Side-chain requirements of an antibody against a phage head-tail connector protein

The surface covered by the binder was largely helical, with hydrophobic side chains lying beside acidic ones and a short loop at one edge. It belonged to a phage head-tail connector protein from Bacillaceae, possibly a single domain of it. The binder was an antibody Fv. All structures and outcomes were computed, and none was measured experimentally.

Target sequence: MMSMSLEELKLRLKMAKDDTSQDEYLTLTLEDVLDYIKVDCNQEFEEGLPSAVKMAAAKIIRSLQENSNVASQSLGDMSKSFFEGATMKEAKNLYRPFVKPKGRFL

Starting binder: VH: QVQLVQSGGGLVQPGGSLRVSCAASGFAFRISRMDWVRQAPGKGFEWVGRSKAEVDDYTTEYAASVRGRFTISRHTSEDLLYLELNTVKTEDTAVYFCAREPFFLSLMPGFGPILYIWGQGTMVTVSS VL: DIQMTQSPSSVSASVGDRVIITCRASQGISNNLAWYQQKPGRAPRLLIYDASILRSGVPSRFSGRGSGTEFTLTINSLQPEDFATYYCQQGYSLPLTFGGGTKVEIK

Computed backbone of the complex, before any changes:
């Protein structure tokens, strides 16, 4: 489910629409981040992504772009620092109202 | 475009060796765990092994059926994943797939591995 | 090793039918179950992970349920493109193990 288009993501990242230089990276990264949010929320967002979820995804991706050139450190160190850092916490706070209990029957 | 493009394979005699390659594009190869899975003709899937990501120093894990005979490795600057099949047996005949595990999902506590993106498969035939 | 038992091994169905596929684990695997679709001569495609969560781009007629040891994949209103073989896979422990597959065929 891709309720957020690449064009919409570029807008939130303040990238030019015709700037295709990062299209492959952004497409994969958006899919990964949205899947993470769905797992963390324990729901599919069948009615579409709330604005808060879209904001969270864009915030995460912007932060990943800013950290992609940490050349001297392993990605593992970067992942732990990023995952536990302020940006990730802020993103989680944005989508926290949409977190559903695990084990719900549907 | 996110792709895993495989190459190598073919016919090999029992006891022989060959290498199957998997070229990654369109994703962050170094942070992704990568798996090899095989499917014998007309049968289901058997996990072969995996290469962990950079965070785990690319350490490898293997199914018991191939441990000691197969080697998984990477050429990280070229985004290549390798499977070296050594001392092959007729029961190694299968289509071999490389697959990518998700990066963010793998960070969730209690999340188990899933095979998110698959290569097209490479046939290895072991025949005397 | 955790054994995954899939049933039925095949299903003959018509377009519009509801198809239910069951996967049983030899021990508890929490929600660590994925479902894959494979068409002949092709690589599998991930449909559902964490037992019930649809991968992006998978049609909503697919749904997954279950936890622990028993899981189901349901296809509501079967479409022509859904004729394929379906596999479950546990991700609770290594080695990763798969069900034997369920071939969904046109009636």
């Amino acid at each position: 489910m891709m309720s957020m288009s690449l064009e919409e993501l570029k807008l939130r990242l303040k990238m030019a629409k015709d700037d295709t230089s990062q299209d492959e990276y952004l497409t994969l990264t958006l899919e990964d981040v949205l899947d993470y949010i769905k797992v963390d929320c324990n729901q599919e967002f069948e009615e579409g992504l709330p604005s808060a979820v879209k904001m969270a995804a864009a915030k995460i991706i912007r932060s990943l772009q800013e950290n992609s050139n940490v050349a001297s450190q392993s990605l593992g160190d970067m992942s732990k620092s990023f995952f536990e850092g302020a940006t990730m916490k802020e993103a989680k706070n944005l989508y926290r109202p949409f977190v559903k209990p695990k084990g719900r029957f549907l | 475009q996110v792709q895993l493009v495989q190459s190598g394979g073919g016919l090999v005699q029992p006891g022989g060796s060959l290498r199957v390659s998997c070229a990654a594009s369109g994703f962050a190869f170094r942070i992704s765990r990568m798996d090899w899975v095989r499917q014998a003709p007309g049968k289901g899937f058997e996990w072969v092994g995996r290469s962990k990501a950079e965070v785990d120093d690319y350490t490898t894990e293997y199914a018991a059926s191939v441990r000691g005979r197969f080697t998984i490795s990477r050429h990280t600057s070229e985004d290549l994943l390798y499977l070296e099949l050594n001392t092959v047996k007729t029961e190694d005949t299968a289509v071999y797939f490389c697959a990518r595990e998700p990066f963010f999902l793998s960070l969730m506590p209690g999340f188990g591995p899933i095979l998110y993106i698959w290569g097209q498969g490479t046939m290895v035939t072991v025949s005397s | 090793d955790i054994q995954m038992t899939q049933s039925p091994s095949s299903v003959s169905a018509s377009v519009g039918d509801r198809v239910i596929i069951t996967c049983r684990a030899s021990q508890g695997i929490s929600n660590n179950l994925a479902w894959y679709q494979q068409k002949p001569g092709r690589a599998p495609r991930l449909l559902i992970y964490d037992a019930s969560i649809l991968r992006s781009g998978v049609p909503s007629r697919f749904s997954g349920r279950g936890s622990g040891t028993e899981f189901t994949l349901t296809i509501n209103s079967l479409q022509p493109e859904d004729f394929a073989t379906y596999y479950c896979q546990q991700g609770y422990s290594l080695p990763l193990t798969f069900g034997g597959g369920t071939k969904v065929e046109i009636k």

Binder residues carry the prefix H: (heavy chain) or L: (light chain), and target residues have none. Numbering is sequential along each chain and follows no antibody scheme. In each round, a script made substitutions in the best design so far, termed the template.

Round 1 tested H:A28->T/L:S56->T. The alanine, in CDR-H1, grazed L28, and the serine, in CDR-L2, lay lightly against E31, D35 and K38. With these substitutions, the complex was predicted to form less readily. No reliable pose emerged, so crowding by the branched threonines remained a conjecture.

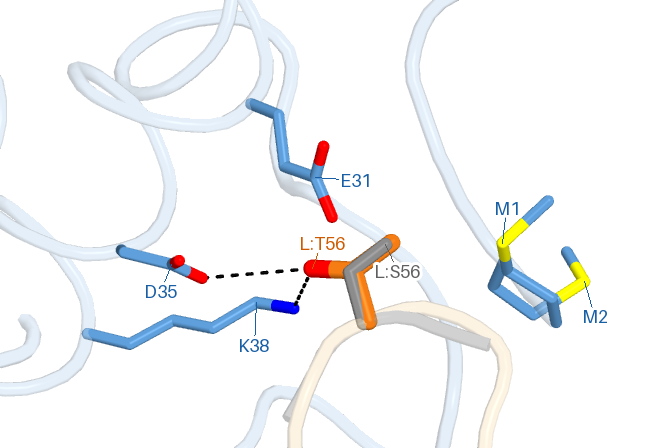
L:S56->T near E31, D35 and K38, with the old side chain gray, the new one orange and target residues blue. These views use one predicted model apiece and draw its polar contacts as dashes; only those that persist from model to model count as bonds in the text.

Round 2 introduced H:M108->L/L:I53->T. The CDR-H3 methionine rested on Y36, V39 and D40, and the CDR-L2 isoleucine on V39 and E44. The computed verdict was reduced binding. The variant could not be placed with confidence, but both side chains had been shortened, which may have weakened the cover over V39.

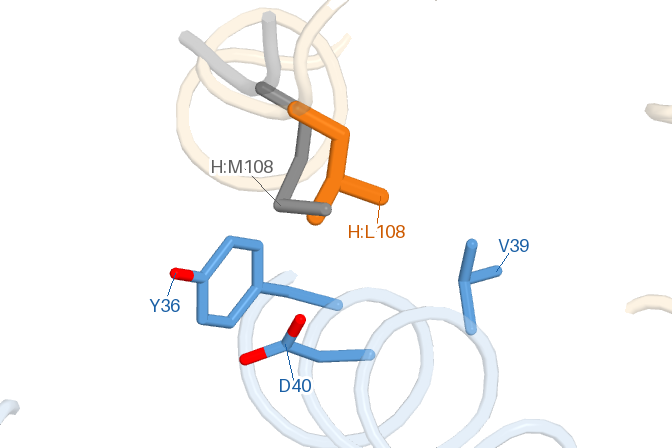
H:M108->L beside Y36, V39 and D40.

Round 3 combined H:L105->V/L:I53->E. The CDR-H3 leucine lay against D35, Y36 and V39, while the isoleucine touched V39 and E44. The pair appeared to be a loss for predicted binding, and its pose was uncertain. Valine may have fallen short of the helix, or glutamate may have been repelled by E44.

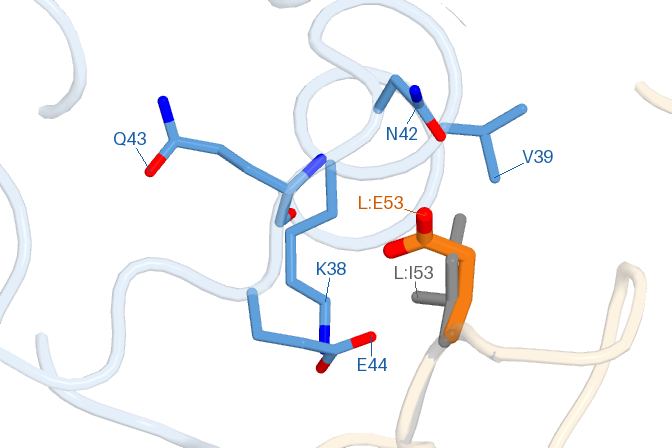
L:I53->E near V39 and E44, with the variant laid onto the earlier pose.

Round 4 examined H:I31->V/H:F104->L. The CDR-H1 isoleucine touched L75, and the CDR-H3 phenylalanine occupied a mostly hydrophobic pocket formed by D32, V33, Y36, I60, L64 and F82. The variant was expected to bind about as tightly as the template. The valine only brushed S79, the leucine met V33, Y36 and F83, and H:Y116 lost contact with E31. The pocket evidently did not require an aromatic ring.

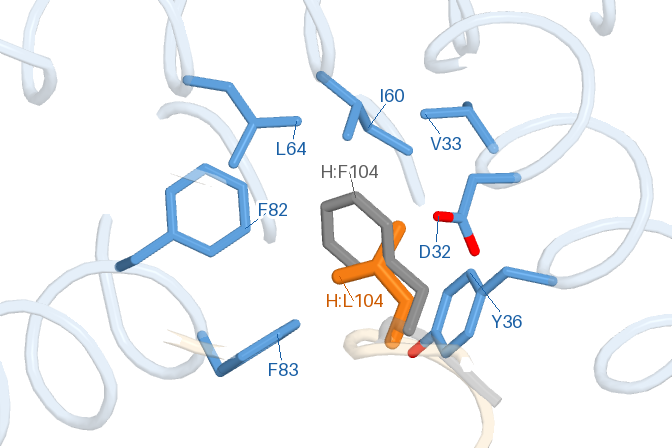
H:F104->L among V33, Y36, I60, L64, F82 and F83.

Round 5 paired H:I31->V/H:F111->K, replacing the isoleucine on L75 and a CDR-H3 phenylalanine on V39. Computationally, this binder compared unfavorably with the template. It had no dependable pose. Since the valine had just been tolerated in another pair, the likelier cause was the exchange of a ring for a flexible, charged lysine.

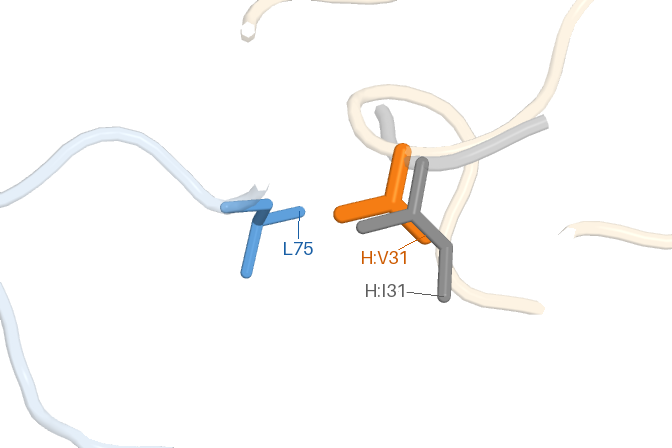
H:I31->V beside L75, with the variant laid onto the earlier pose.

Round 6 tested H:F104->Y/L:S56->D, altering the pocket residue and the serine near E31, D35 and K38. These substitutions lowered predicted affinity sharply and left the binding mode unresolved. Burying a hydroxyl among hydrophobic residues and bringing a carboxylate near two others were both plausible penalties.

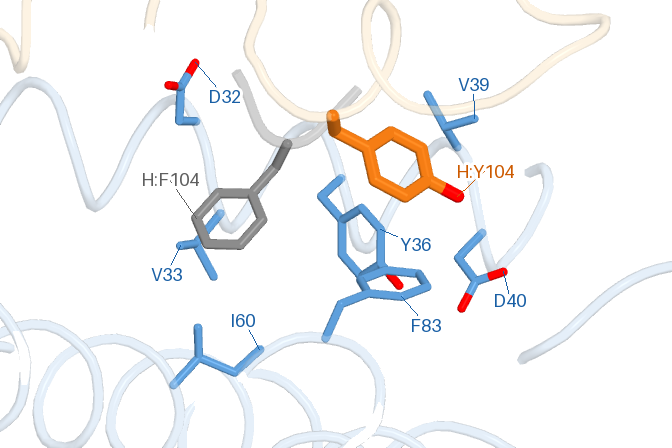
H:F104->Y near V33, Y36 and I60, with the variant laid onto the earlier pose.

Round 7 made the single substitution H:L105->W, at the leucine contacting D35, Y36 and V39. The complex was predicted to form less readily, and no trustworthy pose was found. The indole was probably too bulky. Together with round 3, this suggested that leucine was near the size the site accepted.

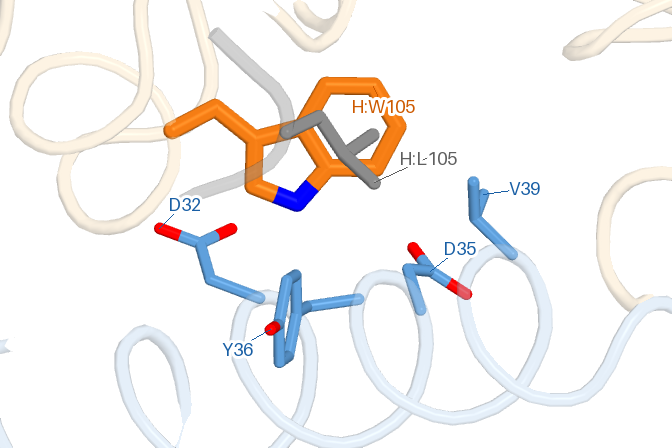
H:L105->W beside D32, D35, Y36 and V39.

Round 8 introduced H:M108->R/L:Y49->F. The methionine touched Y36, V39 and D40. The framework tyrosine lay on D35 and V39 and hydrogen-bonded to both the side chain and backbone of D35. The verdict was improved predicted binding, and the variant became the template. Arginine retained Y36 and V39, while phenylalanine stayed on D35 and V39 without the hydrogen bonds. Elsewhere, H:Q3 gained a backbone hydrogen bond to E24 and L:S56 settled against E31, whereas H:I31 left L75 and H:Y116 lost its nonpolar contact with D35. A long, positive side chain may have suited this acidic region, although no salt bridge from it appeared and neither substitution was tested alone.

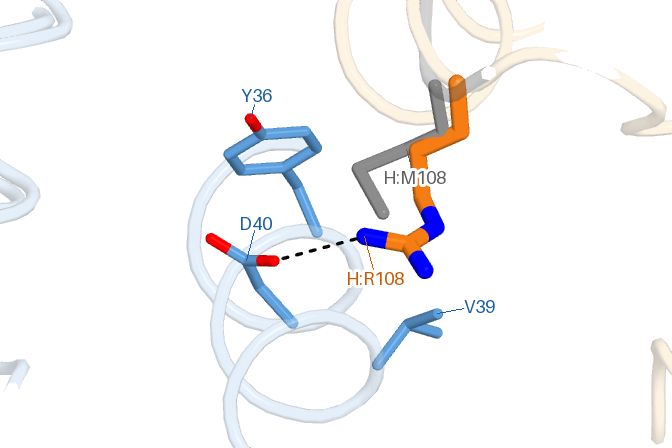
H:M108->R beside Y36, V39 and D40.

Round 9 combined H:F104->I/L:I53->Y. The phenylalanine now touched D32, V33, Y36, I60 and L64, with a backbone hydrogen bond to D32, while L:I53 only skimmed V39 and E44. This pair represented a gain for modelled binding and was carried forward. H:I104 kept the backbone bond and met D32, V33, Y36, L64 and F82, and its neighbor H:F103 reached L64. L:Y53 covered V39 and hydrogen-bonded to N42. A compact residue in the pocket and a longer, polar-tipped ring at the loop could each have contributed.

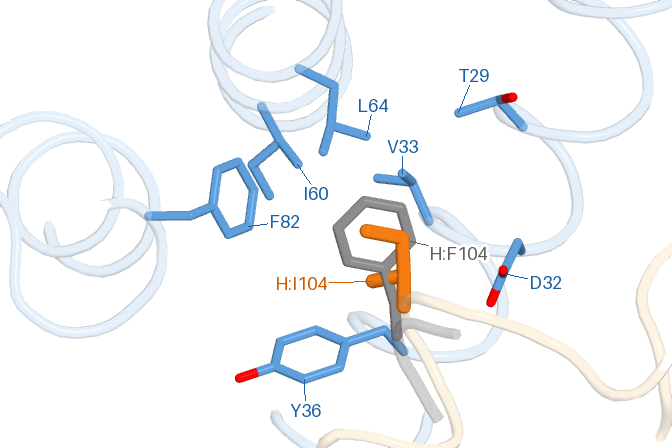
H:F104->I among D32, V33, Y36, I60, L64 and F82.

Round 10 examined H:I31->V, where the isoleucine now touched L75 and M78. Taken alone, the substitution was expected to leave binding about as tight as in the template, which was retained. Valine kept L75 but not M78, and H:I104 lost F82. These contacts apparently mattered little here.

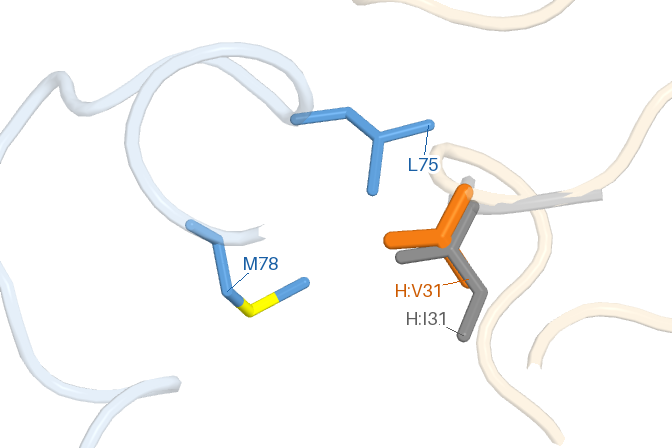
H:I31->V beside L75 and M78.

Round 11 tested H:F103->H. This CDR-H3 phenylalanine lay against L64 and made a backbone hydrogen bond to D32. Computationally, the variant bound far less favorably than the template. Its placement was unreliable, but a smaller, polar ring would presumably have been a poor partner for L64.

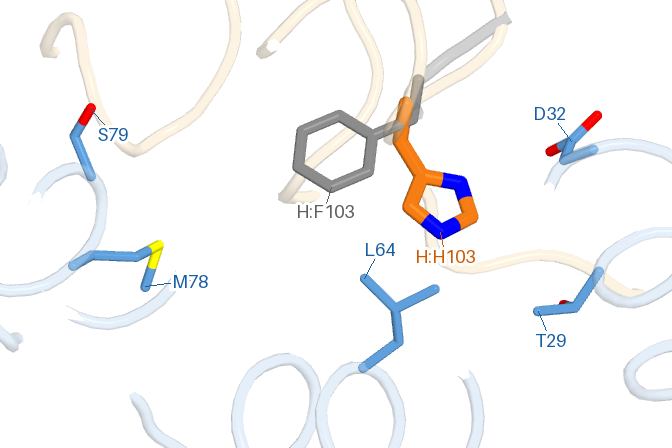
H:F103->H near D32, L64, M78 and S79.

Round 12 introduced H:F111->Y, at a residue that by then had no persistent contact with the target. The substitution raised predicted affinity and entered the template. The tyrosine made no stable contact either, so the interface did not explain the result. An indirect effect on the shape of CDR-H3 was possible.

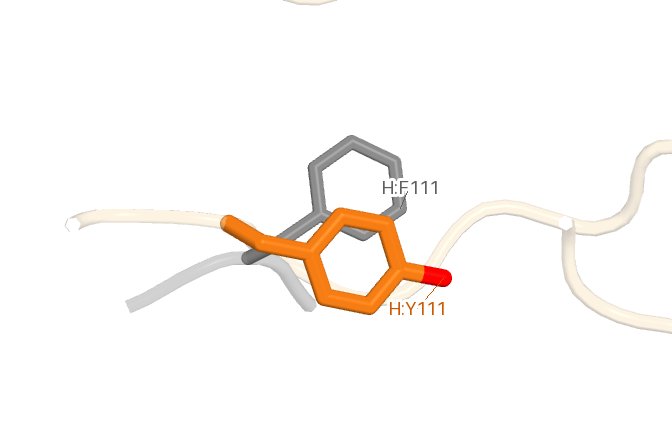
H:F111->Y, with no target residue close enough to be drawn.

Round 13 paired H:L107->P/L:S52->A. The CDR-H3 leucine rested on F82, F83 and M88, and the CDR-L2 serine grazed E44. The complex was predicted to form far less readily, with no credible pose. Proline was the stronger suspect, since it both removed a hydrophobic side chain and constrained the loop backbone.

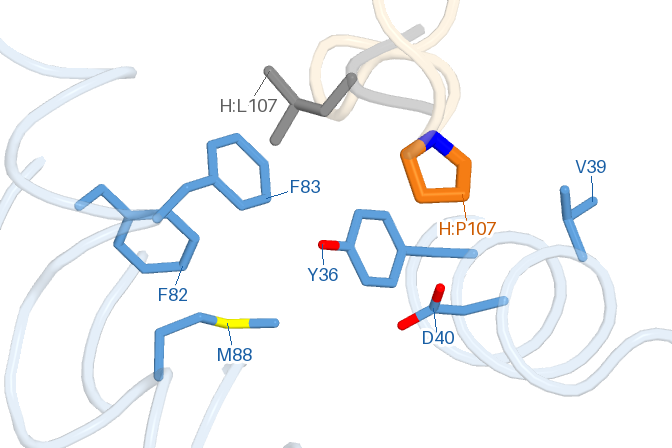
H:L107->P near F82, F83 and M88.

Round 14 combined H:F27->Y/H:P102->G. The CDR-H1 phenylalanine contacted L64, S68, L75 and M78, while the CDR-H3 proline scarcely reached D32. The computed verdict was greatly reduced binding. Tyrosine hydrogen-bonded to S68 and met Y25 but left L64, L75 and M78, and glycine remained marginal to D32. H:S25 gained a hydrogen bond to E24 and H:I31 reached Y25, but H:R30 and H:E54 lost L75, and H:I104 lost V33. The new polar bonds apparently did not repay the lost hydrophobic contact, and glycine may also have loosened the loop.

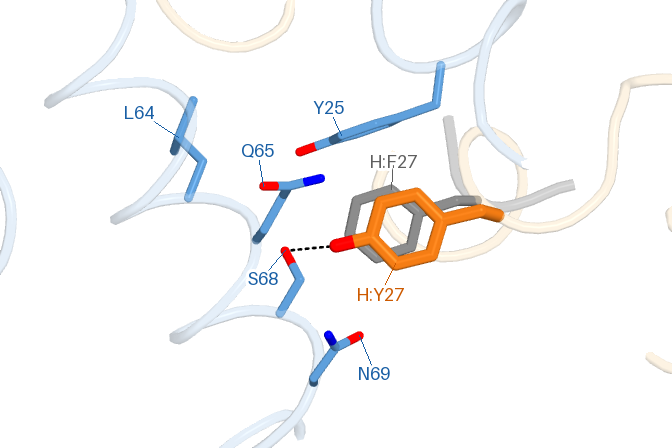
H:F27->Y near Y25, L64 and S68, with the old binder laid onto the new pose.

Round 15 tested H:A28->S/H:I31->V. The alanine had no lasting target contact, and the isoleucine now brushed M78 and S79. The pair amounted to a large loss for predicted binding. Neither new residue held a contact. H:F27 shifted from L64 and S68 toward L28, H:R30 left L75, and H:I104 gained F83. Because the valine had been neutral on an earlier template, the serine may have been what disturbed CDR-H1.

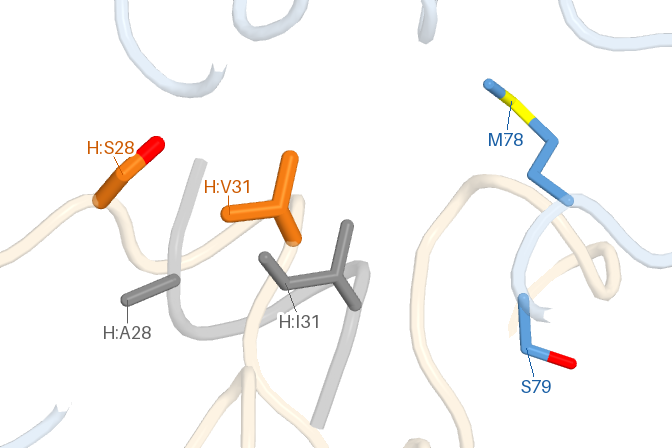
H:A28->S/H:I31->V near M78 and S79.

Round 16 examined H:F103->L, where the ring now lay on L64 and F82 and the backbone bonded to D32. On its own, this substitution was expected to make binding far weaker. Leucine kept the backbone bond but exchanged L64 and F82 for T29. H:I104 lost its bond to D32, H:F27 left L64 and H:R30 left L75, while new contacts arose at E24, S68 and D77. Considered with round 11, this implied a need for a side chain that was both aromatic and nonpolar.

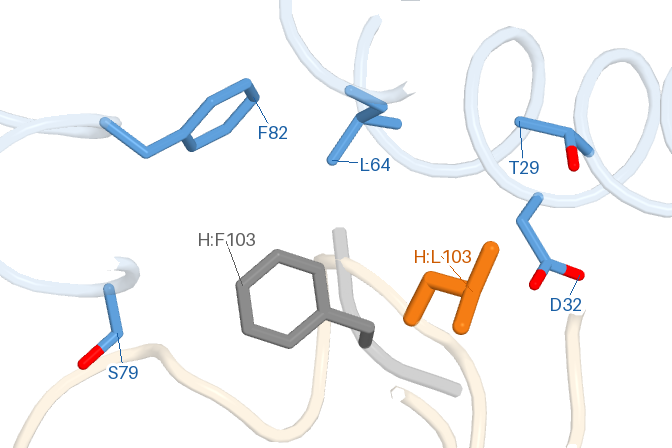
H:F103->L near T29, D32, L64 and F82.

Round 17 introduced L:F49->Y/L:S52->T. The phenylalanine lay on D35 and V39, and the serine just reached E44. Computationally, this binder compared very unfavorably with the template. Tyrosine restored the original hydrogen bonds to D35 and threonine still grazed E44, yet H:F27 lost L64 and H:R30 lost L75. The local contacts did not explain the decline. The hydroxyl may have imposed a poorer overall fit, consistent with round 8, but the threonine could not be excluded.

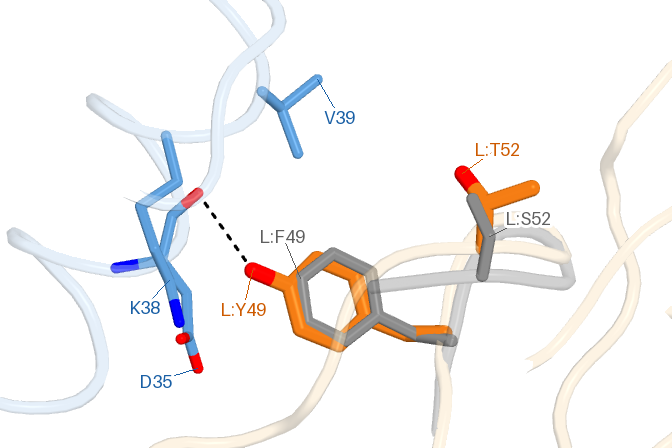
L:F49->Y/L:S52->T near D35, K38 and V39.

The best design was therefore that of round 12, carrying H:F104->I/H:M108->R/H:F111->Y/L:Y49->F/L:I53->Y. Its modelled interface was confident, and it was predicted to bind far better than the starting antibody.

Final binder: VH: QVQLVQSGGGLVQPGGSLRVSCAASGFAFRISRMDWVRQAPGKGFEWVGRSKAEVDDYTTEYAASVRGRFTISRHTSEDLLYLELNTVKTEDTAVYFCAREPFILSLRPGYGPILYIWGQGTMVTVSS VL: DIQMTQSPSSVSASVGDRVIITCRASQGISNNLAWYQQKPGRAPRLLIFDASYLRSGVPSRFSGRGSGTEFTLTINSLQPEDFATYYCQQGYSLPLTFGGGTKVEIK

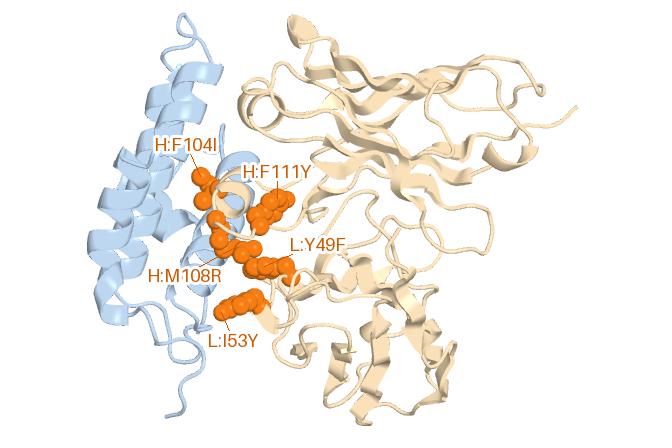
The whole final complex, with the target pale blue, the binder pale orange and the side chains that differ from the start as orange spheres.

Overall, the predictions favored a hydrophobic center supplied by CDR-H3 and secured by backbone hydrogen bonds from H:F103, H:I104 and H:L105 to D32. The clearest preferences were phenylalanine at H:103, against L64 and F82, and leucine over tryptophan at H:105, against D35 and Y36. The best design also placed isoleucine at H:104 in the pocket of V33, Y36 and I60, leucine at H:107 on F82, F83 and M88, and phenylalanine at H:27 on L64, L75 and M78.

Around V39, the favored combination was arginine at H:108, phenylalanine at L:49 and tyrosine at L:53, which reached N42, although these were changed only in pairs. L:R55 formed a salt bridge with E31, and H:Y116 and L:S56 hydrogen-bonded to D35. Tyrosine at H:111 helped without steady contact. The predictions disfavored histidine or leucine at H:103 and, less certainly, added hydroxyls at H:27, H:28 or H:104, acidic residues facing E31, D35 or E44, and changes to the proline content of CDR-H3. They did not favor extra hydrogen bonds when these came at the expense of hydrophobic contact around L64 and L75.